# Fitting a minibinder to the phosphohistidine phosphatase SixA

This site on SixA, a phosphohistidine phosphatase from Gammaproteobacteria, poses a mixed chemical problem. Aromatic side chains lie near flexible, positively charged ones, beside a strand whose backbone can form hydrogen bonds. A binder has to cover the nonpolar surface while compensating any polar group that it takes away from water.

All structures here are computed models of the complex, and every binding outcome is a prediction rather than a measurement.

Target sequence: MKSVLYLMRHATADVRNSQVDEADRCLNEKGRLQARRVAAFMQKQGLIPDRIFCSPHTKAMQTAALVRKDLAVKVQVEEWPCLLPSVAATEAKTYLFSQLQNDEAVLLVGHEPELALLVNELLGLDKIFLELKKASLTCLELDLAATVPVRLAWSVPAKFM

Starting minibinder, 63 residues: MTMEELLQEFRDIGINFSPDADPDDMLRVSRELLRDMGDNEQDRREFRAVIEILEEFIREQRQ

The predicted pose of the binder on its target:
């Protein structure tokens, strides 16, 4: 099985407020601009996912929706509870591999540190070496028939998009 | 310079490649990113400086 996996940390949200649950915080204007910048970069680079998945948190859904819209991805964004904060990387990996299809490119929108931990888990690393900025984009290449089945192609912060 | 030192230069500006990445592929990707990135002059200078380090690393390997 060969696939391409894009991982995106949700964009910048409103300042924390005791009157709004963390799960319900919305993107602010900076975050909306970040999400559109990432989508424009993906379009210029030809990095078009077939499907987009996100954490159920509002800021992650909003990030994914903006990217979907700007890239004209036809399939609706699907929420994955395994991308929520505090979910173990092994659980997210197991679910991801149950859903991936051959020759598919997918985008996951989630949180830190969970995305960095998922990258570590997928690469088989003992220690986290990535620090993922808000709206950063990480590309992994999967080839389960290969000797090294998952490779980090690159990870790039939004400021260089 | 070692490959690990080169990878650290990229990590210091927030860009990560695989520890086993081919330097020629890193250069190709980096040049595409620089070409397509926004026009913040400070960010462009920062990125170009690291690309120059990568270019020198490649030249040294081929000597």
């Amino acid at each position: 099985m060969k696939s391409v996996l894009y991982l995106m940390r949700h964009a910048t949200a409103d300042v924390r407020n005791s009157q709004v649950d963390e799960a319900d915080r919305c993107l602010n204007e900076k975050g909306r601009l970040q999400a559109r910048r990432v989508a424009a970069f993906m379009q210029k680079q030809g990095l078009i996912p077939d499907r987009i998945f996100c954490s159920p948190h509002t800021k992650a859904m909003q990030t994914a929706a903006l990217v979907r819209k700007d890239l004209a991805v036809k399939v609706q964004v699907e929420e994955w509870p395994c991308l929520l904060p505090s979910v173990a990387a092994t659980e997210a990996k197991t679910y991801l591999f149950s859903q991936l299809q051959n020759d598919e490119a997918v985008l996951l929108v989630g949180h830190e540190p969970e995305l960095a931990l998922l990258v570590n888990e997928l690469l088989g690393l003992d220690k986290i070496f990535l620090e993922l900025k808000k709206a950063s984009l990480t590309c992994l290449e999967l080839d389960l028939a290969a000797t090294v089945p998952v490779r980090l192609a690159w990870s790039v912060p939004a400021k260089f998009m | 310079m070692t490959m690990e030192e080169l990878l650290q230069e990229f990590r210091d500006i927030g860009i990560n490649f695989s520890p086993d990445a081919d330097p020629d592929d890193m250069l190709r990707v980096s040049r595409e990113l620089l070409r397509d990135m926004g026009d913040n002059e400070q960010d462009r200078r920062e990125f170009r400086a690291v690309i120059e380090i990568l270019e020198e690393f490649i030249r040294e390997q081929r000597q």

At the start, the binder's Ile13, Ile15, Met37, Asp43 and Phe47 gather around target Phe160, and its Asp43 and Glu46 pair with target Lys159. Binder loop residues 16 to 18 follow the target strand from Leu152 to Ser155, while binder helix 2 faces target Phe41, Lys44 and Gln45. Each step edits the running best, which is initially this design.

## Step 1: p.Asp43Asn

For the p.Asp43Asn variant, the predicted strength of binding shrinks. In binder helix 3, Asp43 rests against target Lys159 and Phe160 and forms a salt bridge with the lysine. Asparagine has nearly the same shape but no charge, so lost attraction is a plausible cause, although the variant cannot be placed reliably enough to read its contacts. The starting design remains the running best.

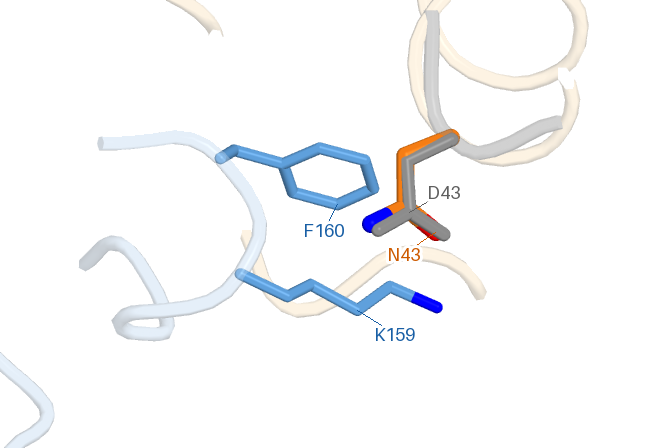
The p.Asp43Asn variant is laid onto the earlier pose, with the old side chain in gray, the new one in orange, and target Lys159 and Phe160 in blue. Only one of the repeated predictions is pictured each time, with dashes for its possible hydrogen bonds; the text counts only contacts that most of the models share.

## Step 2: p.Ser18Gly

Variant p.Ser18Gly, modeled against the target, shows a gain in affinity. Serine in this binder loop leans on target Leu152, whereas glycine makes a hydrogen bond with it, backbone to backbone. Having no side chain, glycine can adopt more backbone angles, which may let the loop align with the strand. The edit is carried forward.

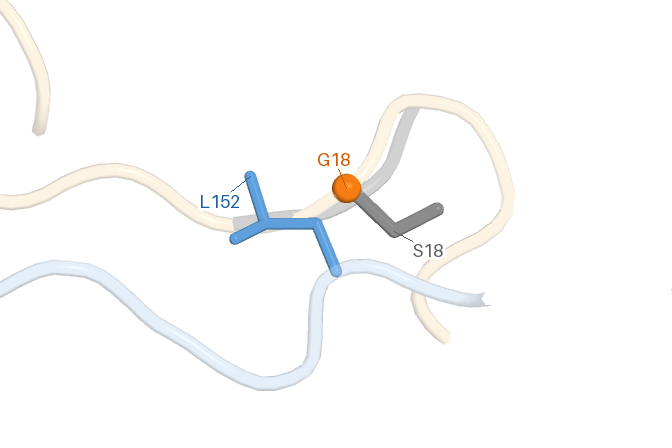
The p.Ser18Gly edit is shown beside target Leu152.

## Step 3: p.Ile15Phe

As a result of p.Ile15Phe, predicted affinity toward the target falls. The binder's loop residue Ile15 touches target Phe160, but phenylalanine meets target Val156 instead. The larger, flatter side chain probably fits the cluster around Phe160 less well, and a new contact between binder Leu33 and target Gln45 does not compensate. Ile15 stays.

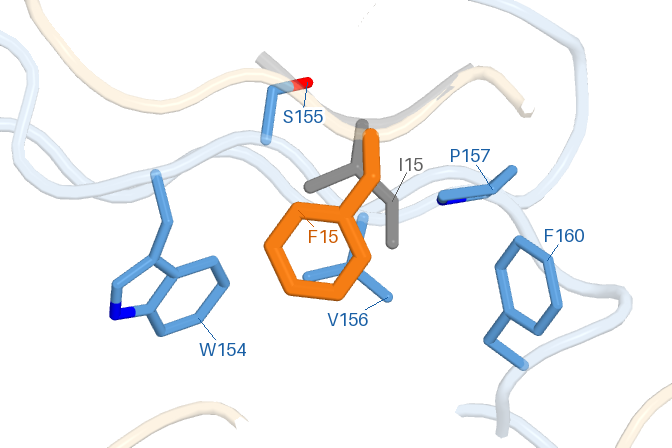
The p.Ile15Phe edit is shown with target Trp154, Val156, Pro157 and Phe160.

## Step 4: p.Phe47Leu

For the p.Phe47Leu variant, the computed strength of binding grows greatly. Both side chains reach from binder helix 3 to target Phe160, so the contacts alone do not explain the gain. The smaller leucine may let the target's ring settle more comfortably among its neighbors; an aromatic group does not always need an aromatic partner. Leu47 joins Gly18 in the running best.

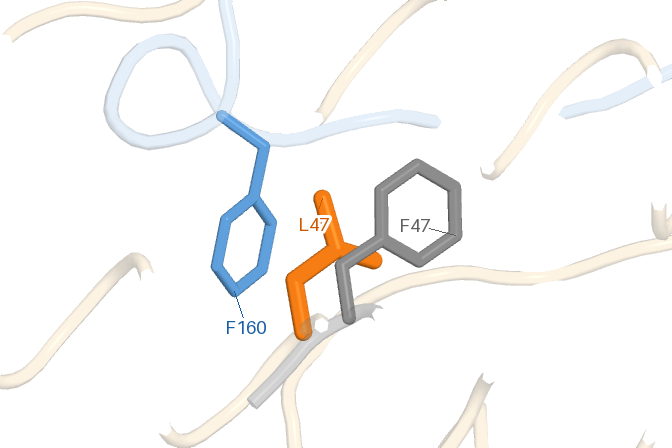
The p.Phe47Leu edit is shown beside target Phe160.

## Step 5: p.Asp43Ile

Variant p.Asp43Ile shows a loss in predicted affinity. Isoleucine lies against target Lys159 and Phe160 but cannot keep the aspartate's salt bridge. Elsewhere, binder Ile13 and Glu32 gain backbone hydrogen bonds to target Lys159 and Gln45, respectively, and binder Val29 reaches target Trp154. These additions apparently count for less than a negative charge beside the lysine. Asp43 is retained.

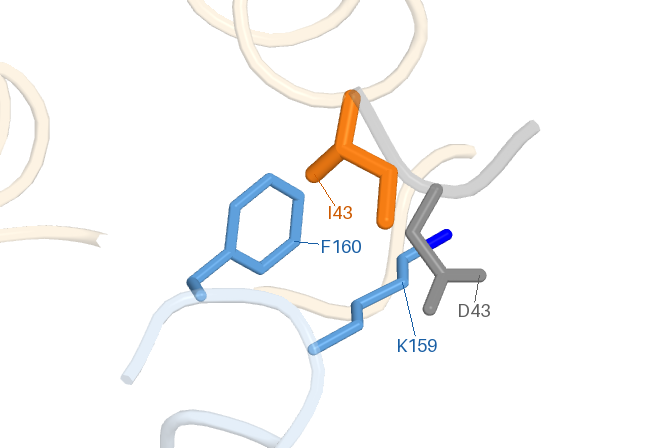
The p.Asp43Ile edit is shown with target Lys159 and Phe160.

## Step 6: p.Ile13Trp

As a result of p.Ile13Trp, much predicted affinity is lost. Ile13, in binder helix 1, sits against target Phe160. Tryptophan touches target Lys159 as well, but the binder changes position, which suggests that the bulky indole cannot fit without disturbing the wider interface. The edit is dropped.

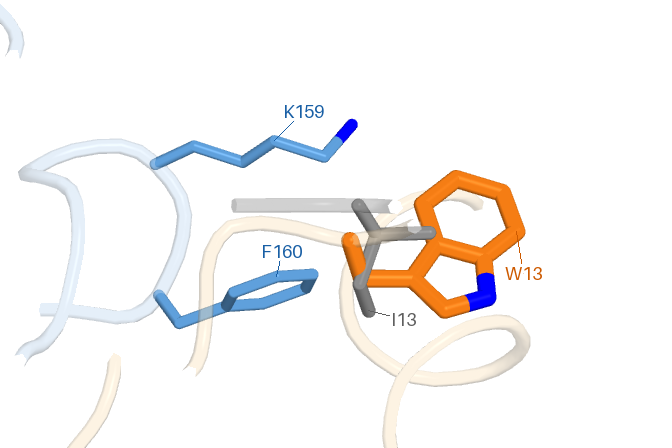
The p.Ile13Trp edit is shown with target Lys159 and Phe160.

## Step 7: p.Met37Trp

For the p.Met37Trp variant, the modeled strength of binding shrinks sharply. From the loop after binder helix 2, Met37 contacts target Phe160 and Met161. Tryptophan keeps only Phe160, and the binder again moves. A flexible methionine can probably follow this surface where a rigid ring system cannot. Met37 stays.

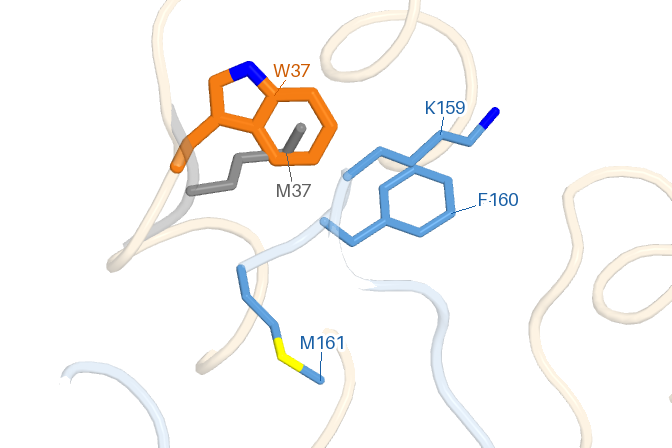
The p.Met37Trp edit is shown with target Lys159, Phe160 and Met161.

## Step 8: p.Glu46Ser

Variant p.Glu46Ser, modeled against the target, shows a large loss in affinity. Glu46 extends from binder helix 3 to form a salt bridge with target Lys159, while serine only grazes target Phe160. Short and neutral, serine likely lacks both the reach and the charge to engage the lysine. Glu46 is retained.

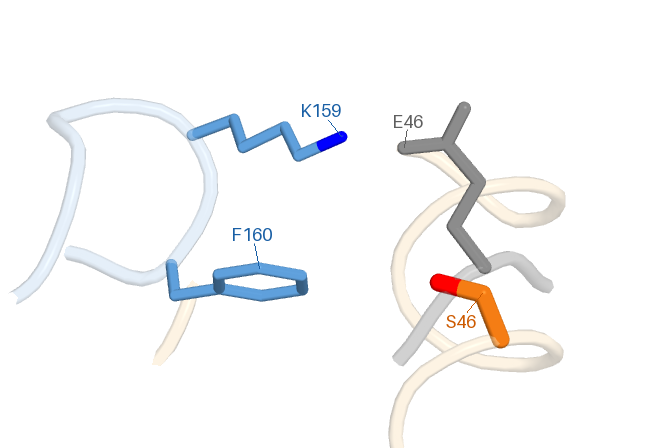
The p.Glu46Ser edit is shown with target Lys159 and Phe160.

## Step 9: p.Asp36Ile

As a result of p.Asp36Ile, predicted affinity is neither gained nor lost. Asp36, in binder helix 2, rests on target Lys44. Isoleucine instead meets target Phe41, Gln45 and Trp154, with a backbone hydrogen bond to Gln45.

The binder also resettles. Its Ile13 gains a backbone hydrogen bond to target Lys159, its Asn16 leaves target Leu130 and Ser155 for Glu131, and its Phe17 loses target Trp154. Gains and losses seem to cancel, and the running best keeps Asp36.

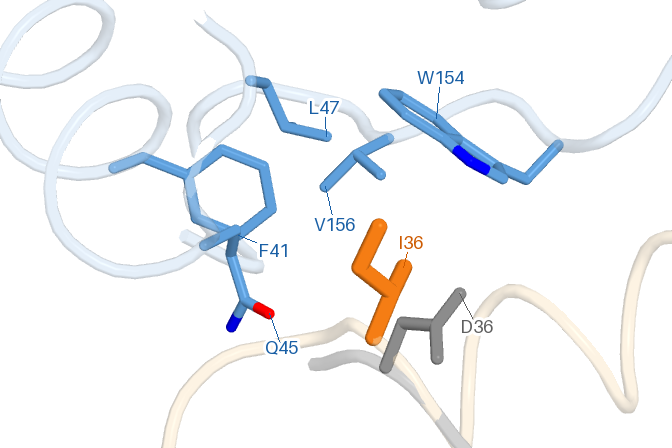
The p.Asp36Ile edit is shown near target Phe41, Gln45 and Trp154, with the old binder laid onto the new pose.

## Step 10: p.Asn16Glu

For the p.Asn16Glu variant, the predicted strength of binding persists. The binder's loop residue Asn16 touches target Leu130 and Ser155, whereas glutamate lies along target Phe129, Leu130 and Leu152. The main-chain hydrogen bond with Ser155 survives. Binder Asp36 and Gly38 gain backbone hydrogen bonds to target Lys44 and Met161, respectively, but binder Asp43 loses its salt bridge, perhaps an even trade. Asn16 stays.

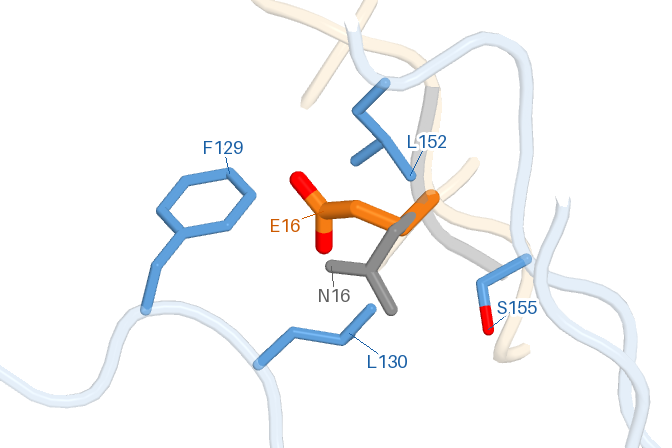
The p.Asn16Glu edit is shown with target Phe129, Leu130, Leu152 and Ser155.

## Step 11: p.Asn16Asp

Variant p.Asn16Asp shows a large loss in computed affinity. Aspartate keeps the contact with target Leu130 and the main-chain bond to target Ser155, but no longer nestles against that serine. Binder Val29, Glu32 and Asp36 even gain interactions, so the contacts explain the drop poorly. Since glutamate is tolerated, charge alone is an unlikely cause; the shorter aspartate may hold its charge too near nonpolar surface. The edit is dropped.

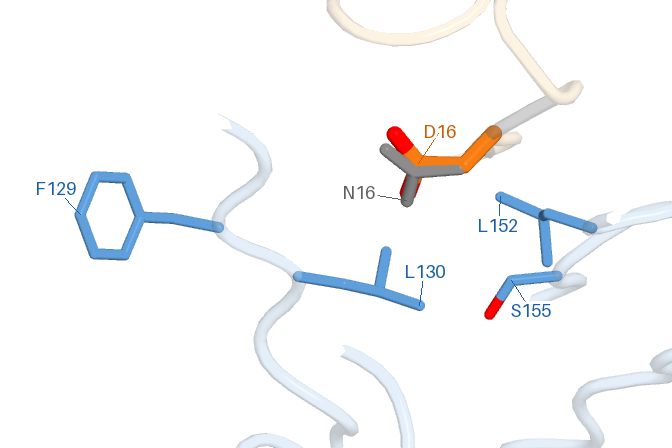
The p.Asn16Asp edit is shown with target Phe129, Leu130, Leu152 and Ser155.

## Step 12: p.Gly14Thr

As a result of p.Gly14Thr, predicted affinity falls steeply. Gly14, just after binder helix 1, only brushes target Ser155 and Pro157, and threonine adds equally faint contacts with target Lys159 and Phe160. The cause may therefore lie within the binder, where a beta-branched residue could resist a turn that glycine makes easily. Gly14 is retained.

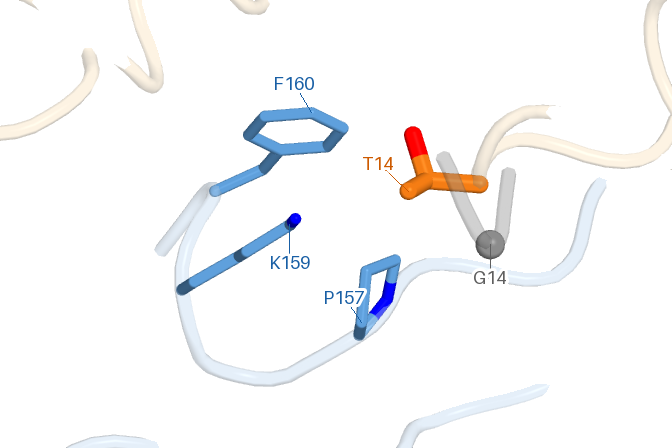
The p.Gly14Thr edit is shown with target Pro157, Lys159 and Phe160.

## Step 13: p.Val29Leu

For the p.Val29Leu variant, the predicted strength of binding grows. Val29, in binder helix 2, has no consistent contact with the target, but leucine reaches target Phe41 and Trp154. Its extra carbon probably closes a gap and shields these aromatic rings from water. Leu29 is carried forward with Gly18 and Leu47.

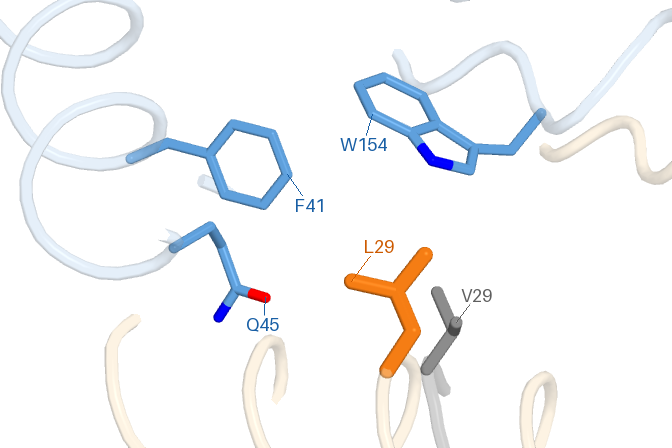
The p.Val29Leu edit is shown with target Phe41, Gln45 and Trp154.

## Step 14: p.Glu32Gln

Variant p.Glu32Gln, modeled against the target, shows essentially no change in affinity. Glu32, in binder helix 2, forms a hydrogen bond with target Gln45, while glutamine simply rests against it. The bond may be worth little because water can satisfy the same groups. The running best keeps Glu32.

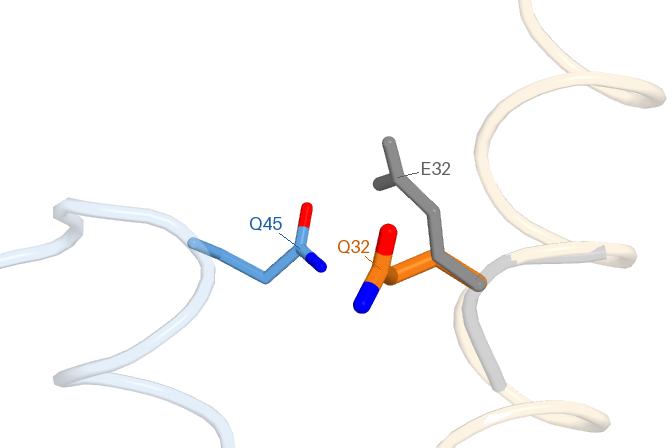
The p.Glu32Gln edit is shown beside target Gln45.

## Step 15: p.Asp36Asn

With p.Asp36Asn, computed affinity is neither gained nor lost. Asparagine preserves the contact with target Lys44, adds a hydrogen bond to it, and makes a backbone hydrogen bond to target Arg37. Binder Glu32 also settles against target Gln45. Together with the isoleucine variant, this suggests that binder position 36 needs no charge despite the nearby lysine. Asp36 stays.

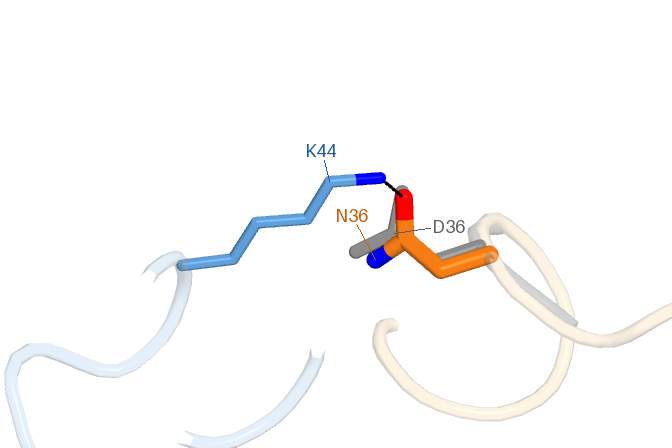
The p.Asp36Asn edit is shown beside target Lys44.

## Step 16: p.Leu47Trp

For the p.Leu47Trp variant, the predicted strength of binding shrinks greatly. Binder Leu47 sits against target Phe160, but the tryptophan variant has no trustworthy placement, so its contacts are unknown. Crowding is a reasonable inference, because the outcome worsens with size from leucine to either aromatic residue. Leu47 is retained.

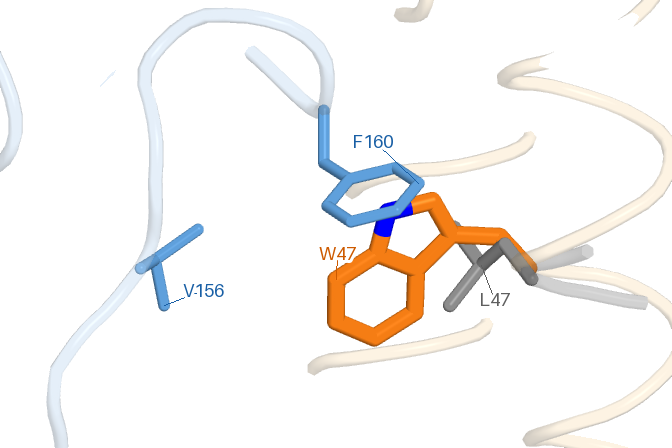
The p.Leu47Trp variant is laid onto the earlier pose, beside target Val156 and Phe160.

## Step 17: p.Leu33Met

Variant p.Leu33Met shows no real change in predicted affinity. From binder helix 2, both side chains touch target Phe41 and Val156, and methionine also reaches target Phe160. Binder Arg28 and Leu29 pick up interactions with target Gln45, but binder Gly18 loses its backbone bond to target Leu152, and binder Met37 leaves target Met161. These changes appear to balance, and Leu33 stays.

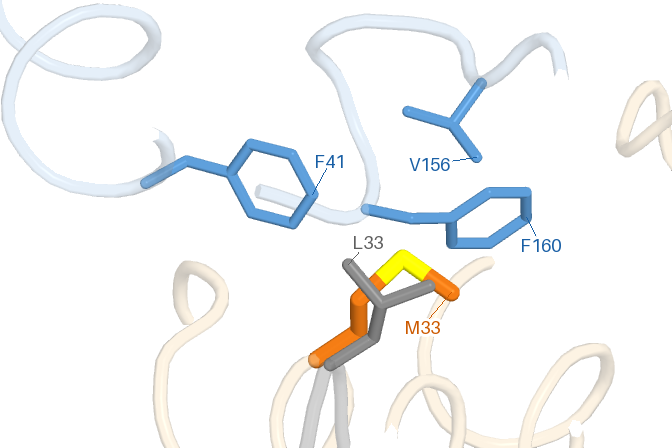
The p.Leu33Met edit is shown with target Phe41, Val156 and Phe160.

## Step 18: p.Asp20Glu

After p.Asp20Glu, modeled affinity toward the target stays about level. The binder's loop residue Asp20 forms a salt bridge with target Arg151, which the longer glutamate scarcely contacts. That pairing may contribute little, or the retained charge may still attract from a distance. The running best keeps Asp20.

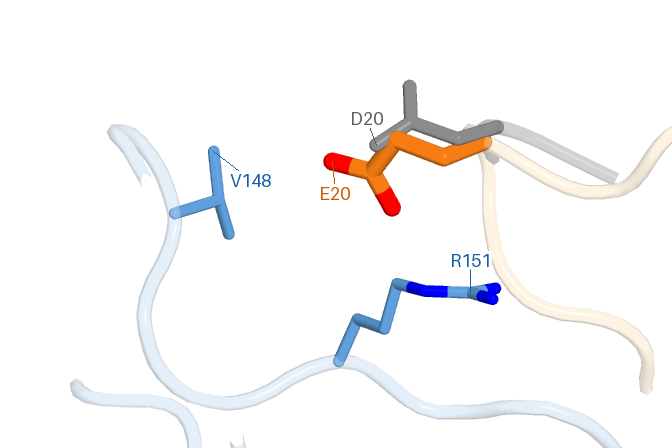
The p.Asp20Glu edit is shown with target Val148 and Arg151.

## Step 19: p.Asp43Gln

For the p.Asp43Gln variant, the predicted strength of binding shrinks sharply. Glutamine still lies against target Lys159 but forms no salt bridge, and binder Met37 loses touch with target Met161. Asparagine, isoleucine and glutamine differ in shape yet all fare worse here, which points to the missing charge as their shared drawback. Asp43 is retained.

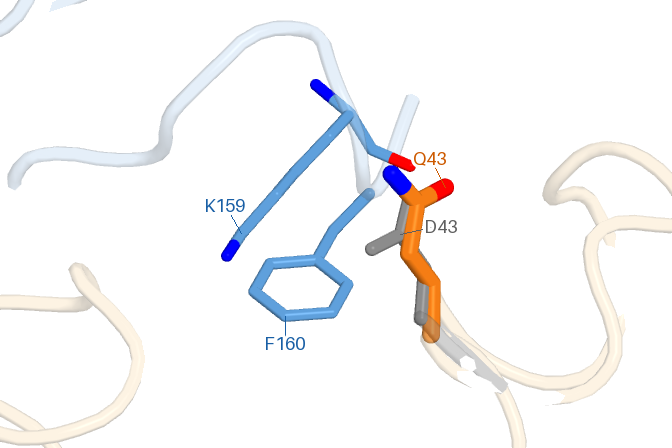
The p.Asp43Gln edit is shown with target Lys159 and Phe160.

## The design with p.Ser18Gly, p.Val29Leu and p.Phe47Leu

The best design overall carries these three edits and is predicted to bind far better than the start, with a confidently modeled interface.

Final sequence: MTMEELLQEFRDIGINFGPDADPDDMLRLSRELLRDMGDNEQDRRELRAVIEILEEFIREQRQ

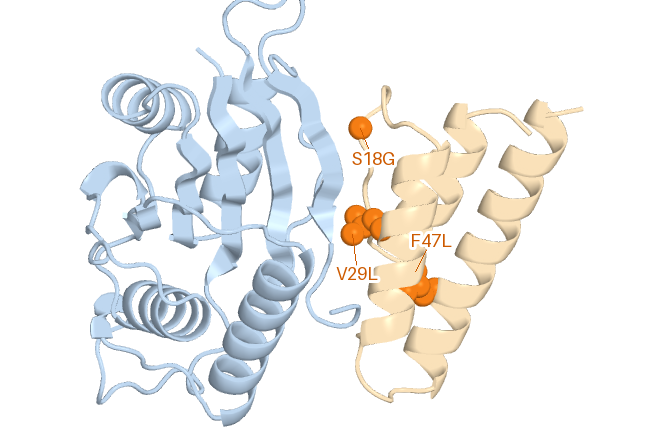
The final complex has the target in pale blue and the binder in pale orange, with the side chains that differ from the start as orange spheres.

## What this target wants from a binder

Around target Phe160, the predictions favor medium-sized, nonaromatic hydrophobic side chains: binder Ile13, Ile15, Met37 and Leu47. Beside target Lys159, they favor negative charge at binder positions 43 and 46. On binder helix 2, they favor leucine at 29, long enough to reach target Phe41 and Trp154, and accept leucine or methionine at 33.

Along the target strand, the favored binder loop has glycine at 14 and 18, makes backbone hydrogen bonds, and carries asparagine or glutamate at 16. Binder positions 20, 32 and 36 tolerate the replacements tried.

The predictions argue against aromatic bulk around target Phe160, neutral residues at binder positions 43 and 46, threonine at 14 and aspartate at 16, even when such an edit brings additional contacts.